# Tuning a nanobody against a streptococcal helix-turn-helix protein

The target is a helix-turn-helix domain-containing protein from Streptococcus, possibly just one domain of it.

Target sequence: MCKHKIIDSIKKFDRKLAIIGDILRSKRLELSLEKRSREFFLEDRISKGLLEESSISIETLKNIENGKTMPTLSTLKVLSVALEVDFHELIDKIYEYI

Starting nanobody: QVQLVESGGGSAQPGGSLRLSCAVSGSISESNVFGWFRQAPGKQRELVARISGLTGITNYADSVKGRFTISRDNGWNTVYLQSNSLKPEDSAVYYCNVGDLISELGDEDDYWGQGTQVTVSS

In silico complex, binder last:
Amino acid sequence: MCKHKIIDSIKKFDRKLAIIGDILRSKRLELSLEKRSREFFLEDRISKGLLEESSISIETLKNIENGKTMPTLSTLKVLSVALEVDFHELIDKIYEYI
Amino acid sequence: QVQLVESGGGSAQPGGSLRLSCAVSGSISESNVFGWFRQAPGKQRELVARISGLTGITNYADSVKGRFTISRDNGWNTVYLQSNSLKPEDSAVYYCNVGDLISELGDEDDYWGQGTQVTVSS
Repeated sequence: MCKHKIIDSIKKFDRKLAIIGDILRSKRLELSLEKRSREFFLEDRISKGLLEESSISIETLKNIENGKTMPTLSTLKVLSVALEVDFHELIDKIYEYI
Repeated sequence: QVQLVESGGGSAQPGGSLRLSCAVSGSISESNVFGWFRQAPGKQRELVARISGLTGITNYADSVKGRFTISRDNGWNTVYLQSNSLKPEDSAVYYCNVGDLISELGDEDDYWGQGTQVTVSS
């Protein structure tokens, strides 16, 4: 039986932004970190020299991952280092959604 | 309103396999994210596997990578966890979870199944 599912309209979302956000969230979740949270990710990356303090706020990361905002090119550069992903590979993965 | 019913749990020998199923009923959208969590006695509930309804991208806990596979049918009526090469450490109650892409999985406000026990003998 094929059940036709309806998109939840609780919050307006941009499909392309949501896909970009989900790709970035997935890369964060692929890291072998002690904790899964965004807060721990930022703290861990700073402590390991993969992210400069104050370069990206937890609110900015949350909004990007949740598809609320388009990351800037400079933010993607910062995130590629923090996520341990090649910047060009990251751009290739999100190119069709920009 | 979403309802989730897990099945397929049971006992296994080390190195064995189990296929867990989560029957999904109610209103589901592409903005939903599906997961399997597990909780062993005295431990915190942990994410085992995740699959996004929007992108199909999957993520796994390090402890199950290469051994477990999350999947679903075409209509998202059933979400599966194929659990291969089972170890005693995999013994736990496994829960199906459905959340929104906007929030992380595992929220108390997500939809949860009742759980299915997996027991791997030592």

The site covers a helical stretch of the target from D14 to E30, the following loop leading to R38, and the helical residues K62 and N66. Numbering is sequential along each chain, not by an antibody scheme. All structures and outcomes here are computed, so treat them as plausible but untested.

## Step 1: I102G

Removing this CDR3 side chain is predicted to stabilize the complex. I102 makes a backbone hydrogen bond to target N66, whereas G102, in a shifted pose, only grazes target R25, R38 and N66. The contacts don't explain the gain, though glycine may let the loop relax. I102G is carried forward.

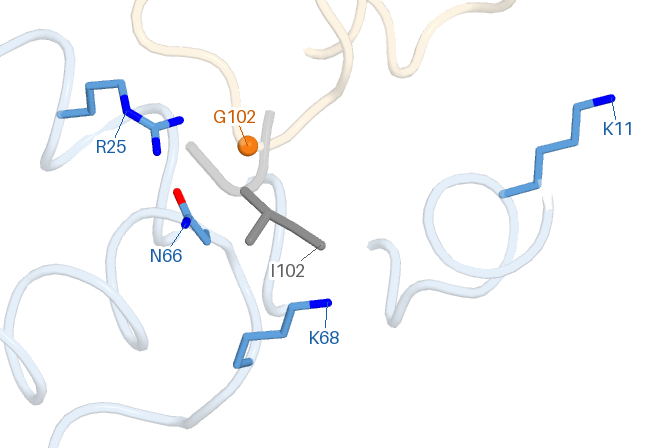
I102G with target K11, R25, N66 and K68, showing the old side chain in gray, the new in orange and target residues in blue. In every panel, a dashed line is a polar contact in that particular model; the discussion ignores those that don't recur across predictions.

## Step 2: L54N

This CDR2 mutation is predicted to destabilize the complex strongly, and is dropped. L54 lies against target F13, R15 and A18, while N54 keeps the A18 contact and makes a backbone hydrogen bond to R15. The pose moves, and binder E30 loses its salt bridge to target R15. A polar amide probably covers this patch less well than leucine.

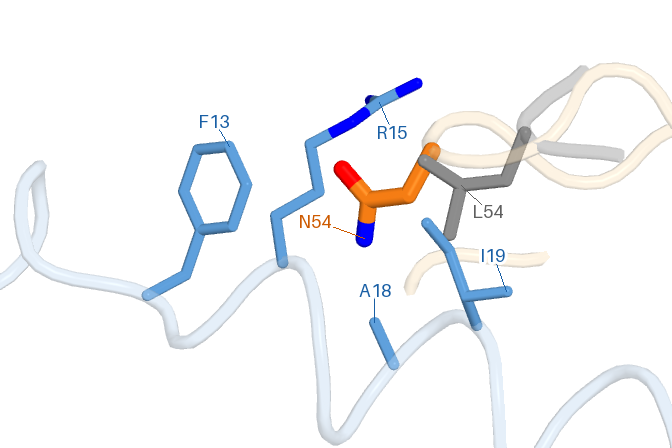
L54N with target F13, R15, A18 and I19.

## Step 3: L101D

A large destabilization is predicted for L101D in CDR3, so leucine stays. It rests on target F13 and A18, but aspartate finds no lasting partner, plausibly because a charge suits those nonpolar residues poorly. As the pose changes, binder E104 also loses its salt bridge to target R28.

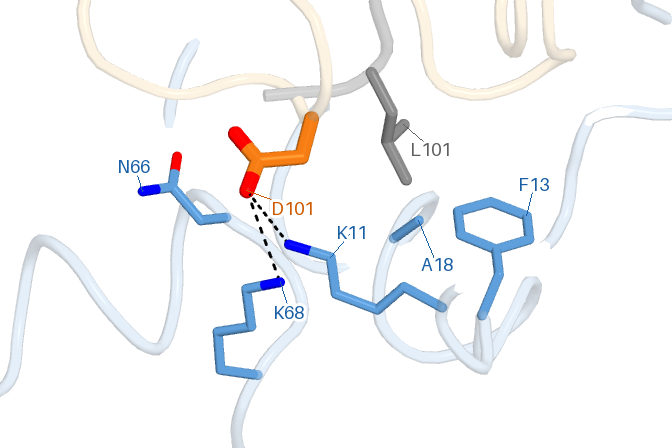
L101D with target K11, F13, A18, N66 and K68.

## Step 4: E30D, E108W and D109E

Together these are predicted to destabilize the complex, and none is kept. In CDR1, D30 retains the salt bridge to target R15, and the two CDR3 positions have no steady contact before or after. Binder L101 trades target F13 for D22, but nothing clearly accounts for the loss.

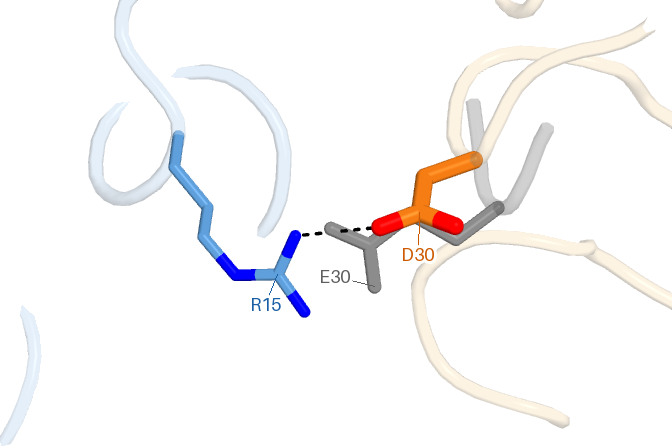
E30D with target R15.

## Step 5: T55V

Valine at this CDR2 position is predicted to destabilize the complex sharply. T55 sits against target I19 and D22 and hydrogen bonds to D22, whereas V55 touches only I19. The two side chains have nearly the same shape, which points to the hydroxyl as the important feature. T55 stays.

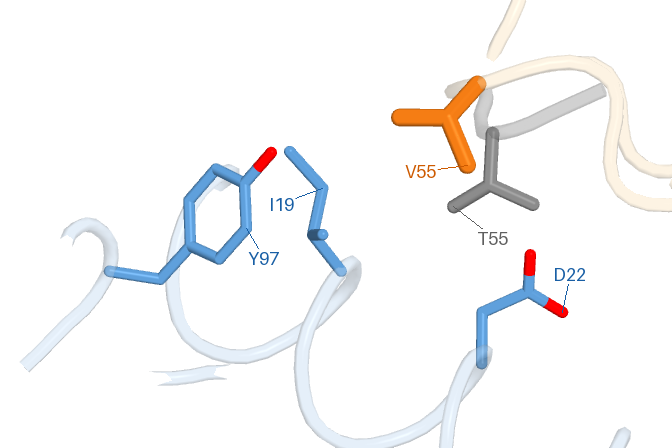
T55V with target I19, D22 and Y97.

## Step 6: E30Q

Neutralizing the binder's E30 is predicted to destabilize the complex, so glutamate remains. Its salt bridge to target R15 becomes a hydrogen bond, and binder L101 comes off target F13. The negative charge seems to add something that an amide cannot.

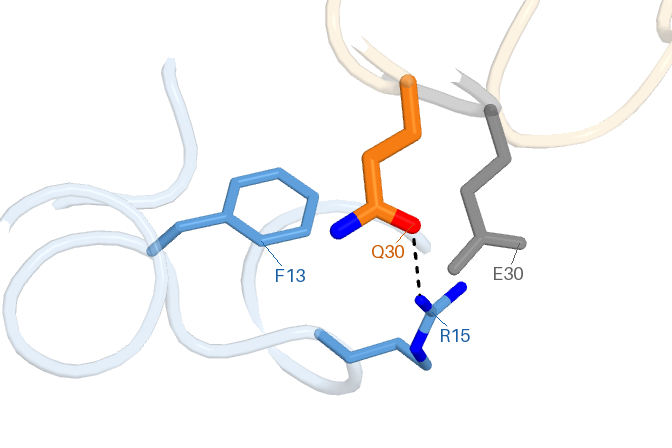
E30Q with target F13 and R15.

## Step 7: S31M, L101F and D109E

This combination is predicted to stabilize the complex and becomes the running best. In CDR1, S31 contacts target F13, while M31 only brushes target D14 and A18. In CDR3, position 101 exchanges packing against target F13 and A18 for a backbone hydrogen bond to target R28. Position 109 still has no steady partner. No single mutation can take the credit.

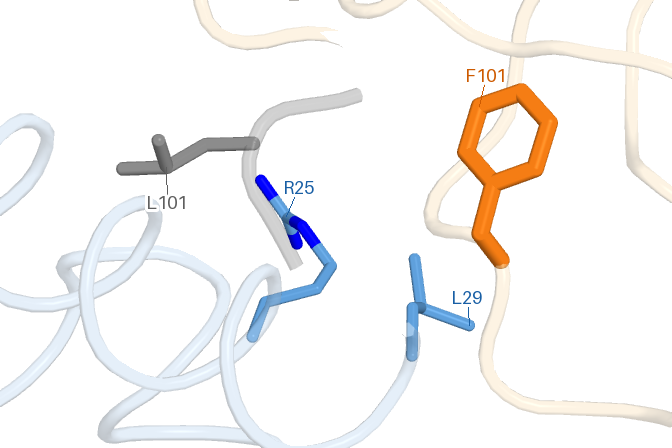
L101F with target R25 and L29, the old binder overlaid on the new pose.

## Step 8: I57V

Trimming one carbon from this CDR2 residue is predicted to destabilize the complex greatly. I57 fits against target I23 and S26, but V57 just skims target D22 and S26. Binder N59 also stops packing against S26, and framework K65 loses its salt bridge to target E30. Isoleucine's reach probably helps seat this edge of the interface, and it is retained.

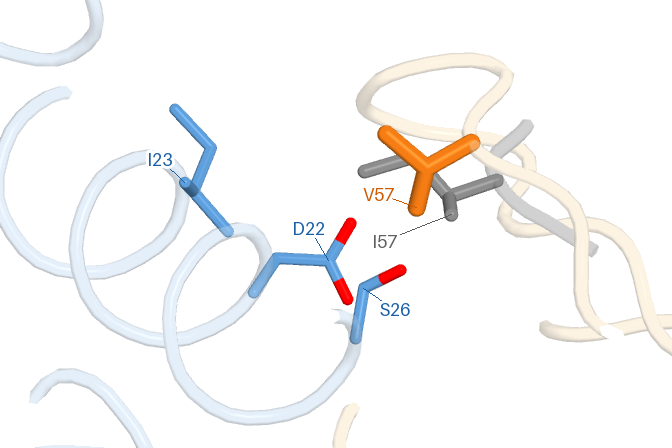
I57V with target D22, I23 and S26.

## Step 9: D100E

Lengthening this CDR3 acid is predicted to destabilize the complex. D100 makes backbone hydrogen bonds to target R25 and R38, a salt bridge to R38, and a hydrogen bond and packing contact with target N66. E100 holds none of these. With the charge unchanged, geometry is the likely reason. D100 stays.

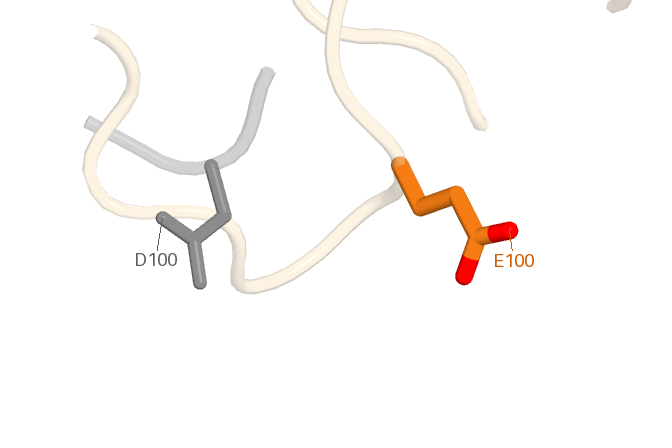
D100E with the old binder overlaid on the new pose and no target residue near enough to draw.

## Step 10: S52D

Here the prediction is a strongly destabilized complex, and the mutation is discarded. S52 in CDR2 hydrogen bonds to target D22. The mutant has no reliable pose, so its contacts can't be read. Aspartate is larger than serine and would put one acid beside another, and either could be the problem.

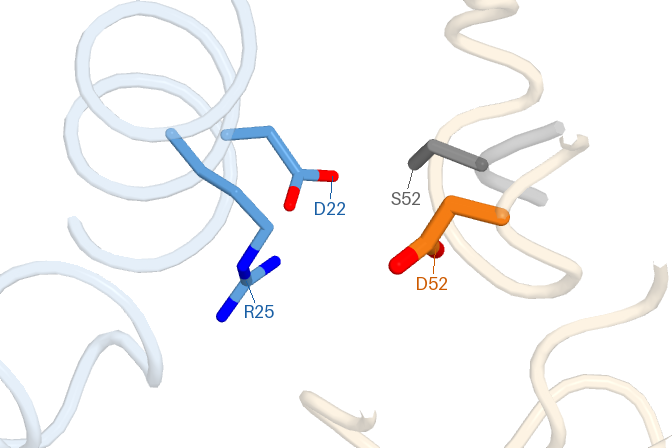
S52D with target D22 and R25.

## Step 11: R50G

Losing this CDR2 arginine is predicted to destabilize the complex severely, so it stays. R50 forms a salt bridge with target D22 and leans on target L29, although it sits near the like-charged target R25. Glycine has no lasting contact, the pose changes, and binder N59 loses hydrogen bonds to target S26 and E30. Arginine's contacts appear to outweigh any repulsion.

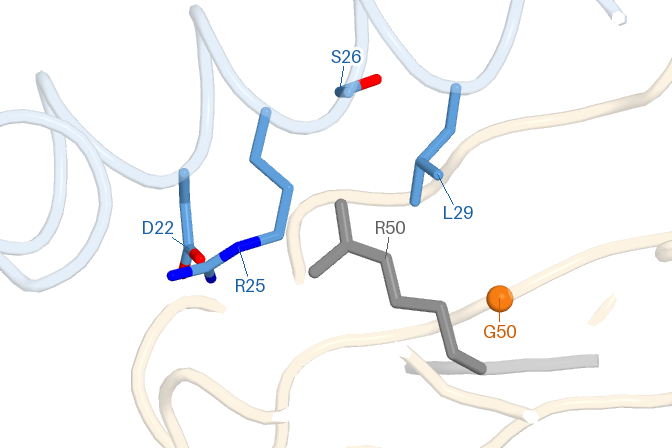
R50G with target D22, R25, S26 and L29.

## Step 12: E30I, N59K and E104D

These mutations, one per CDR, are predicted to destabilize the complex heavily and are all dropped. Binder I30 touches target I10 in place of the salt bridge to R15. K59 loses asparagine's hydrogen bonds to target S26 and E30 and its packing against S26 and L29. D104 keeps glutamate's contacts with target K35 and R36 and adds S37. In the altered pose, binder R50 also loses its bridge to target D22, and the new contacts apparently can't compensate.

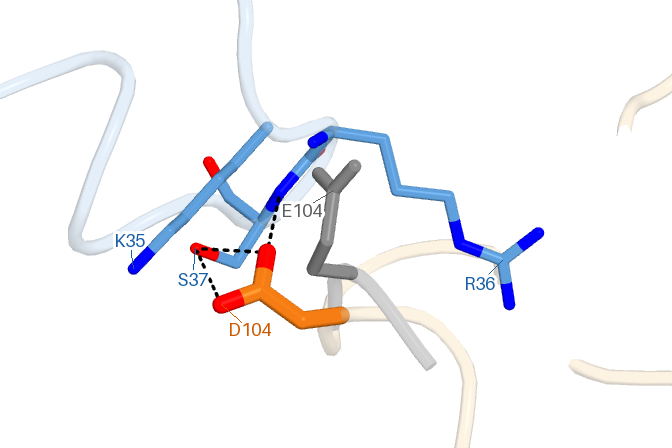
E104D with target K35, R36 and S37.

## Step 13: V33Q, R50M and G102E

A much less stable complex is predicted, leaving the running best unchanged. Position 33 in CDR1 only grazes target D22 and R25 either way. M50 keeps the contact with target L29 but cannot form the D22 salt bridge. E102 swaps glycine's backbone bond with target R38 for packing against target N66 and a salt bridge to K68, and the pose moves. The result fits R50G, though position 50 isn't isolated here.

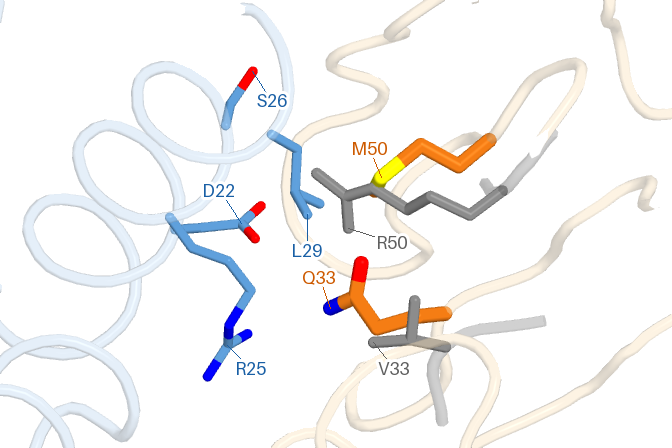
R50M and V33Q with target D22, R25, S26 and L29.

## Step 14: L54F, D100Y and F101L

This set is predicted to destabilize the complex markedly and is not kept. In a shifted pose, F54 holds target I19 and reaches Y97 but leaves R15 and A18. Y100 loses the whole aspartate network, and L101 rests on target D22 instead of bonding to R28. Binder T55 and I57 lose packing too, so the added bulk may be unseating CDR2.

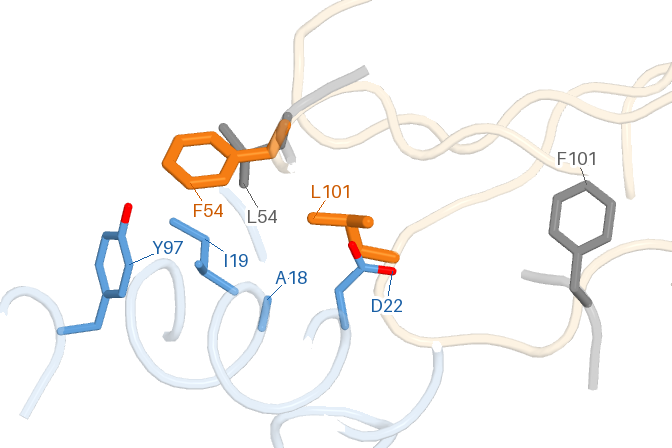
F101L and L54F with target A18, I19, D22 and Y97, the old binder overlaid on the new pose.

## Step 15: S52L

Leucine at binder position 52 is predicted to destabilize the complex strongly, and serine remains. The hydrogen bond to target D22 gives way to packing against D22 and S26. The binder moves, with I57 leaving target I23 and N59 losing its bond to the target S26 backbone. Along with S52D, this suggests a spot suited to a small hydrogen bond donor.

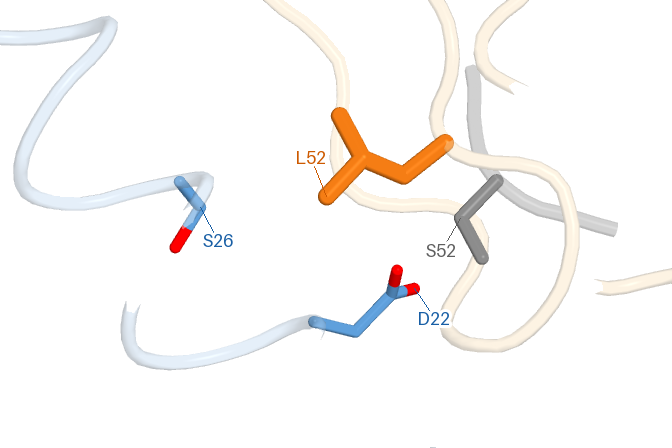
S52L with target D22 and S26.

## Step 16: T55R, D100Q and G102Q

The three together bring a large predicted destabilization and are set aside. R55 stays on target I19 but abandons D22, hydrogen bonding to target Y97 instead. Q100 keeps none of aspartate's contacts, and Q102 lies against target N66 without the backbone bond to R38. Both CDR2 and CDR3 lose polar contacts, so the blame can't be assigned.

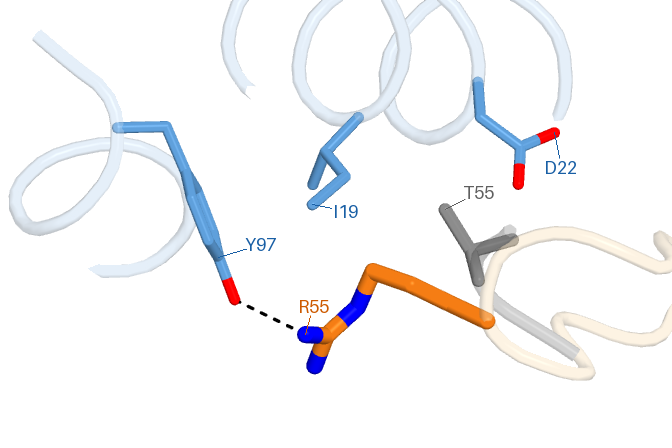
T55R with target I19, D22 and Y97.

## Step 17: V33I

Adding one carbon to this CDR1 residue is predicted to stabilize the complex. V33 hardly reaches target D22 and R25, whereas I33 packs against R25. It probably fills a small gap beside the arginine's long side chain. V33I joins the running best.

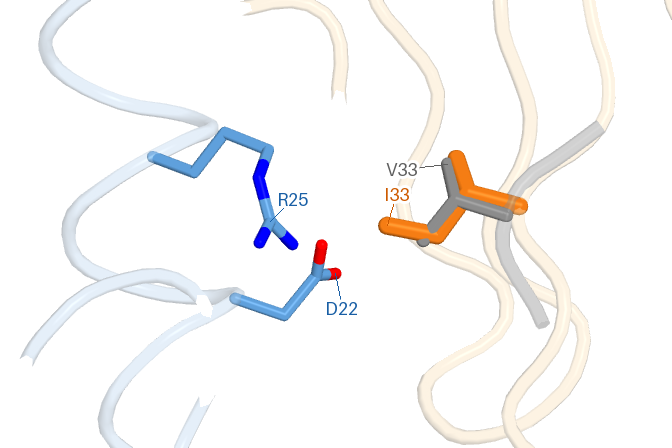
V33I with target D22 and R25.

## Step 18: T55R

On its own, T55R is predicted to destabilize the complex greatly, and is dropped. Arginine leaves target I19 but gains a salt bridge to D22, hydrogen bonds to the D22 backbone and S26, and packing against I23. However, the pose moves, binder R50 loses its own bridge to target D22, and binder L54 comes off target R15. The new contacts seem to come at the neighbours' expense.

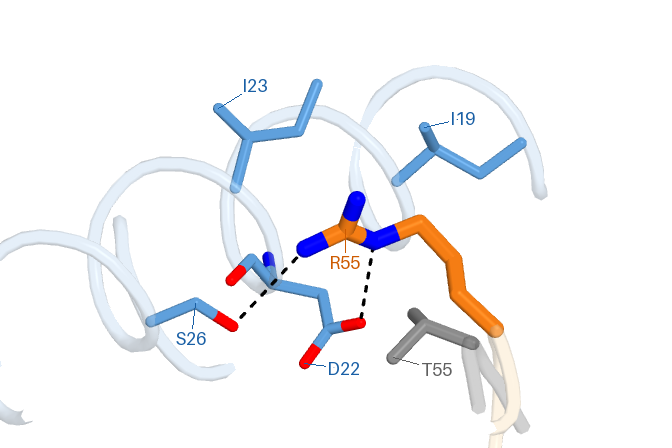
T55R with target I19, D22, I23 and S26.

## Step 19: M31Y, T55H and F101Y

These aromatic mutations are predicted to destabilize the complex sharply, and none is kept. M31 rests on target A18, while Y31 only brushes target R15. H55 keeps target I19 but loses D22, and Y101 trades the bond to target R28 for contact with A18. In the changed pose, binder I33 loses its packing and D100 its backbone bond with target R25. Position 55 is a plausible contributor, given its other variants.

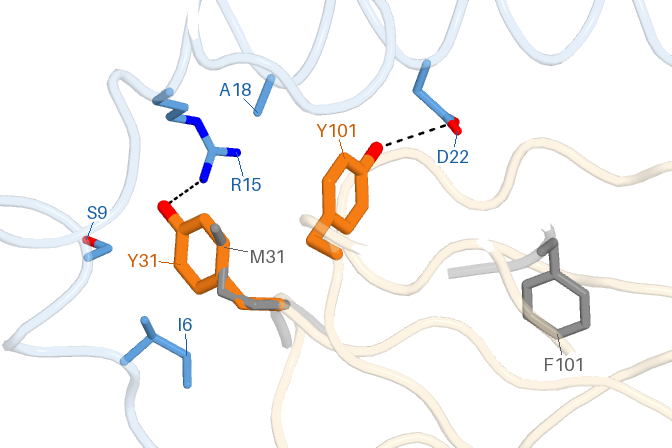
F101Y and M31Y with target I6, S9, R15, A18 and D22, the old binder overlaid on the new pose.

## The overall best: S31M, V33I, L101F, I102G and D109E

The design from step 17 is predicted to form a much more stable complex than the starting nanobody, and its interface is modelled with confidence.

Final sequence: QVQLVESGGGSAQPGGSLRLSCAVSGSISEMNIFGWFRQAPGKQRELVARISGLTGITNYADSVKGRFTISRDNGWNTVYLQSNSLKPEDSAVYYCNVGDFGSELGDEEDYWGQGTQVTVSS

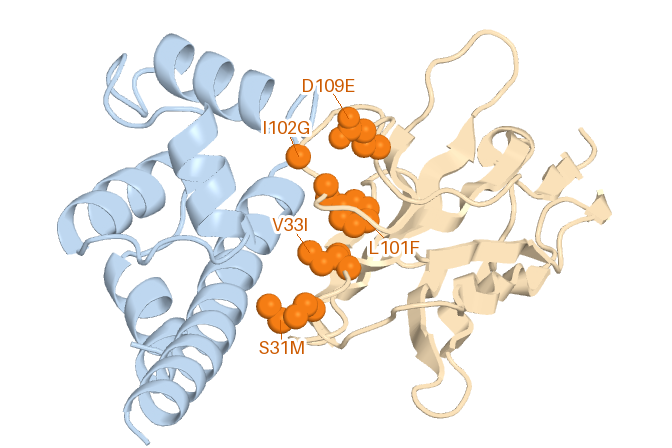
The final complex, with the target in pale blue, the binder in pale orange and side chains that differ from the start as orange spheres.

## What this target wants from a binder

The predictions favor a polar cluster around target D22, with an arginine at binder position 50 and small hydroxyl side chains at 52 and 55. Beside it they favor aliphatic packing: binder L54 on target R15, A18 and I19, binder I57 on target I23 and S26, and binder I33 on target R25. Binder N59 adds hydrogen bonds to target S26 and E30, though it is never changed alone.

For the target's arginines, the predictions prefer a glutamate at binder position 30 facing R15 and a short aspartate at 100 facing R38. Nearby in CDR3, they favor a nonpolar residue over an acid at 101, and glycine at 102, whose backbone ends up bonded to that of target R38. Binder M31, F101 and E109 are supported only as a group.

The changes to avoid, by these predictions, are removing a partner of target D22, putting an acid at binder position 52, adding bulk at 52 or 55, making 54 polar and shortening 57. Be wary too of a mutation that gains contacts of its own while pulling CDR2 off the target helix.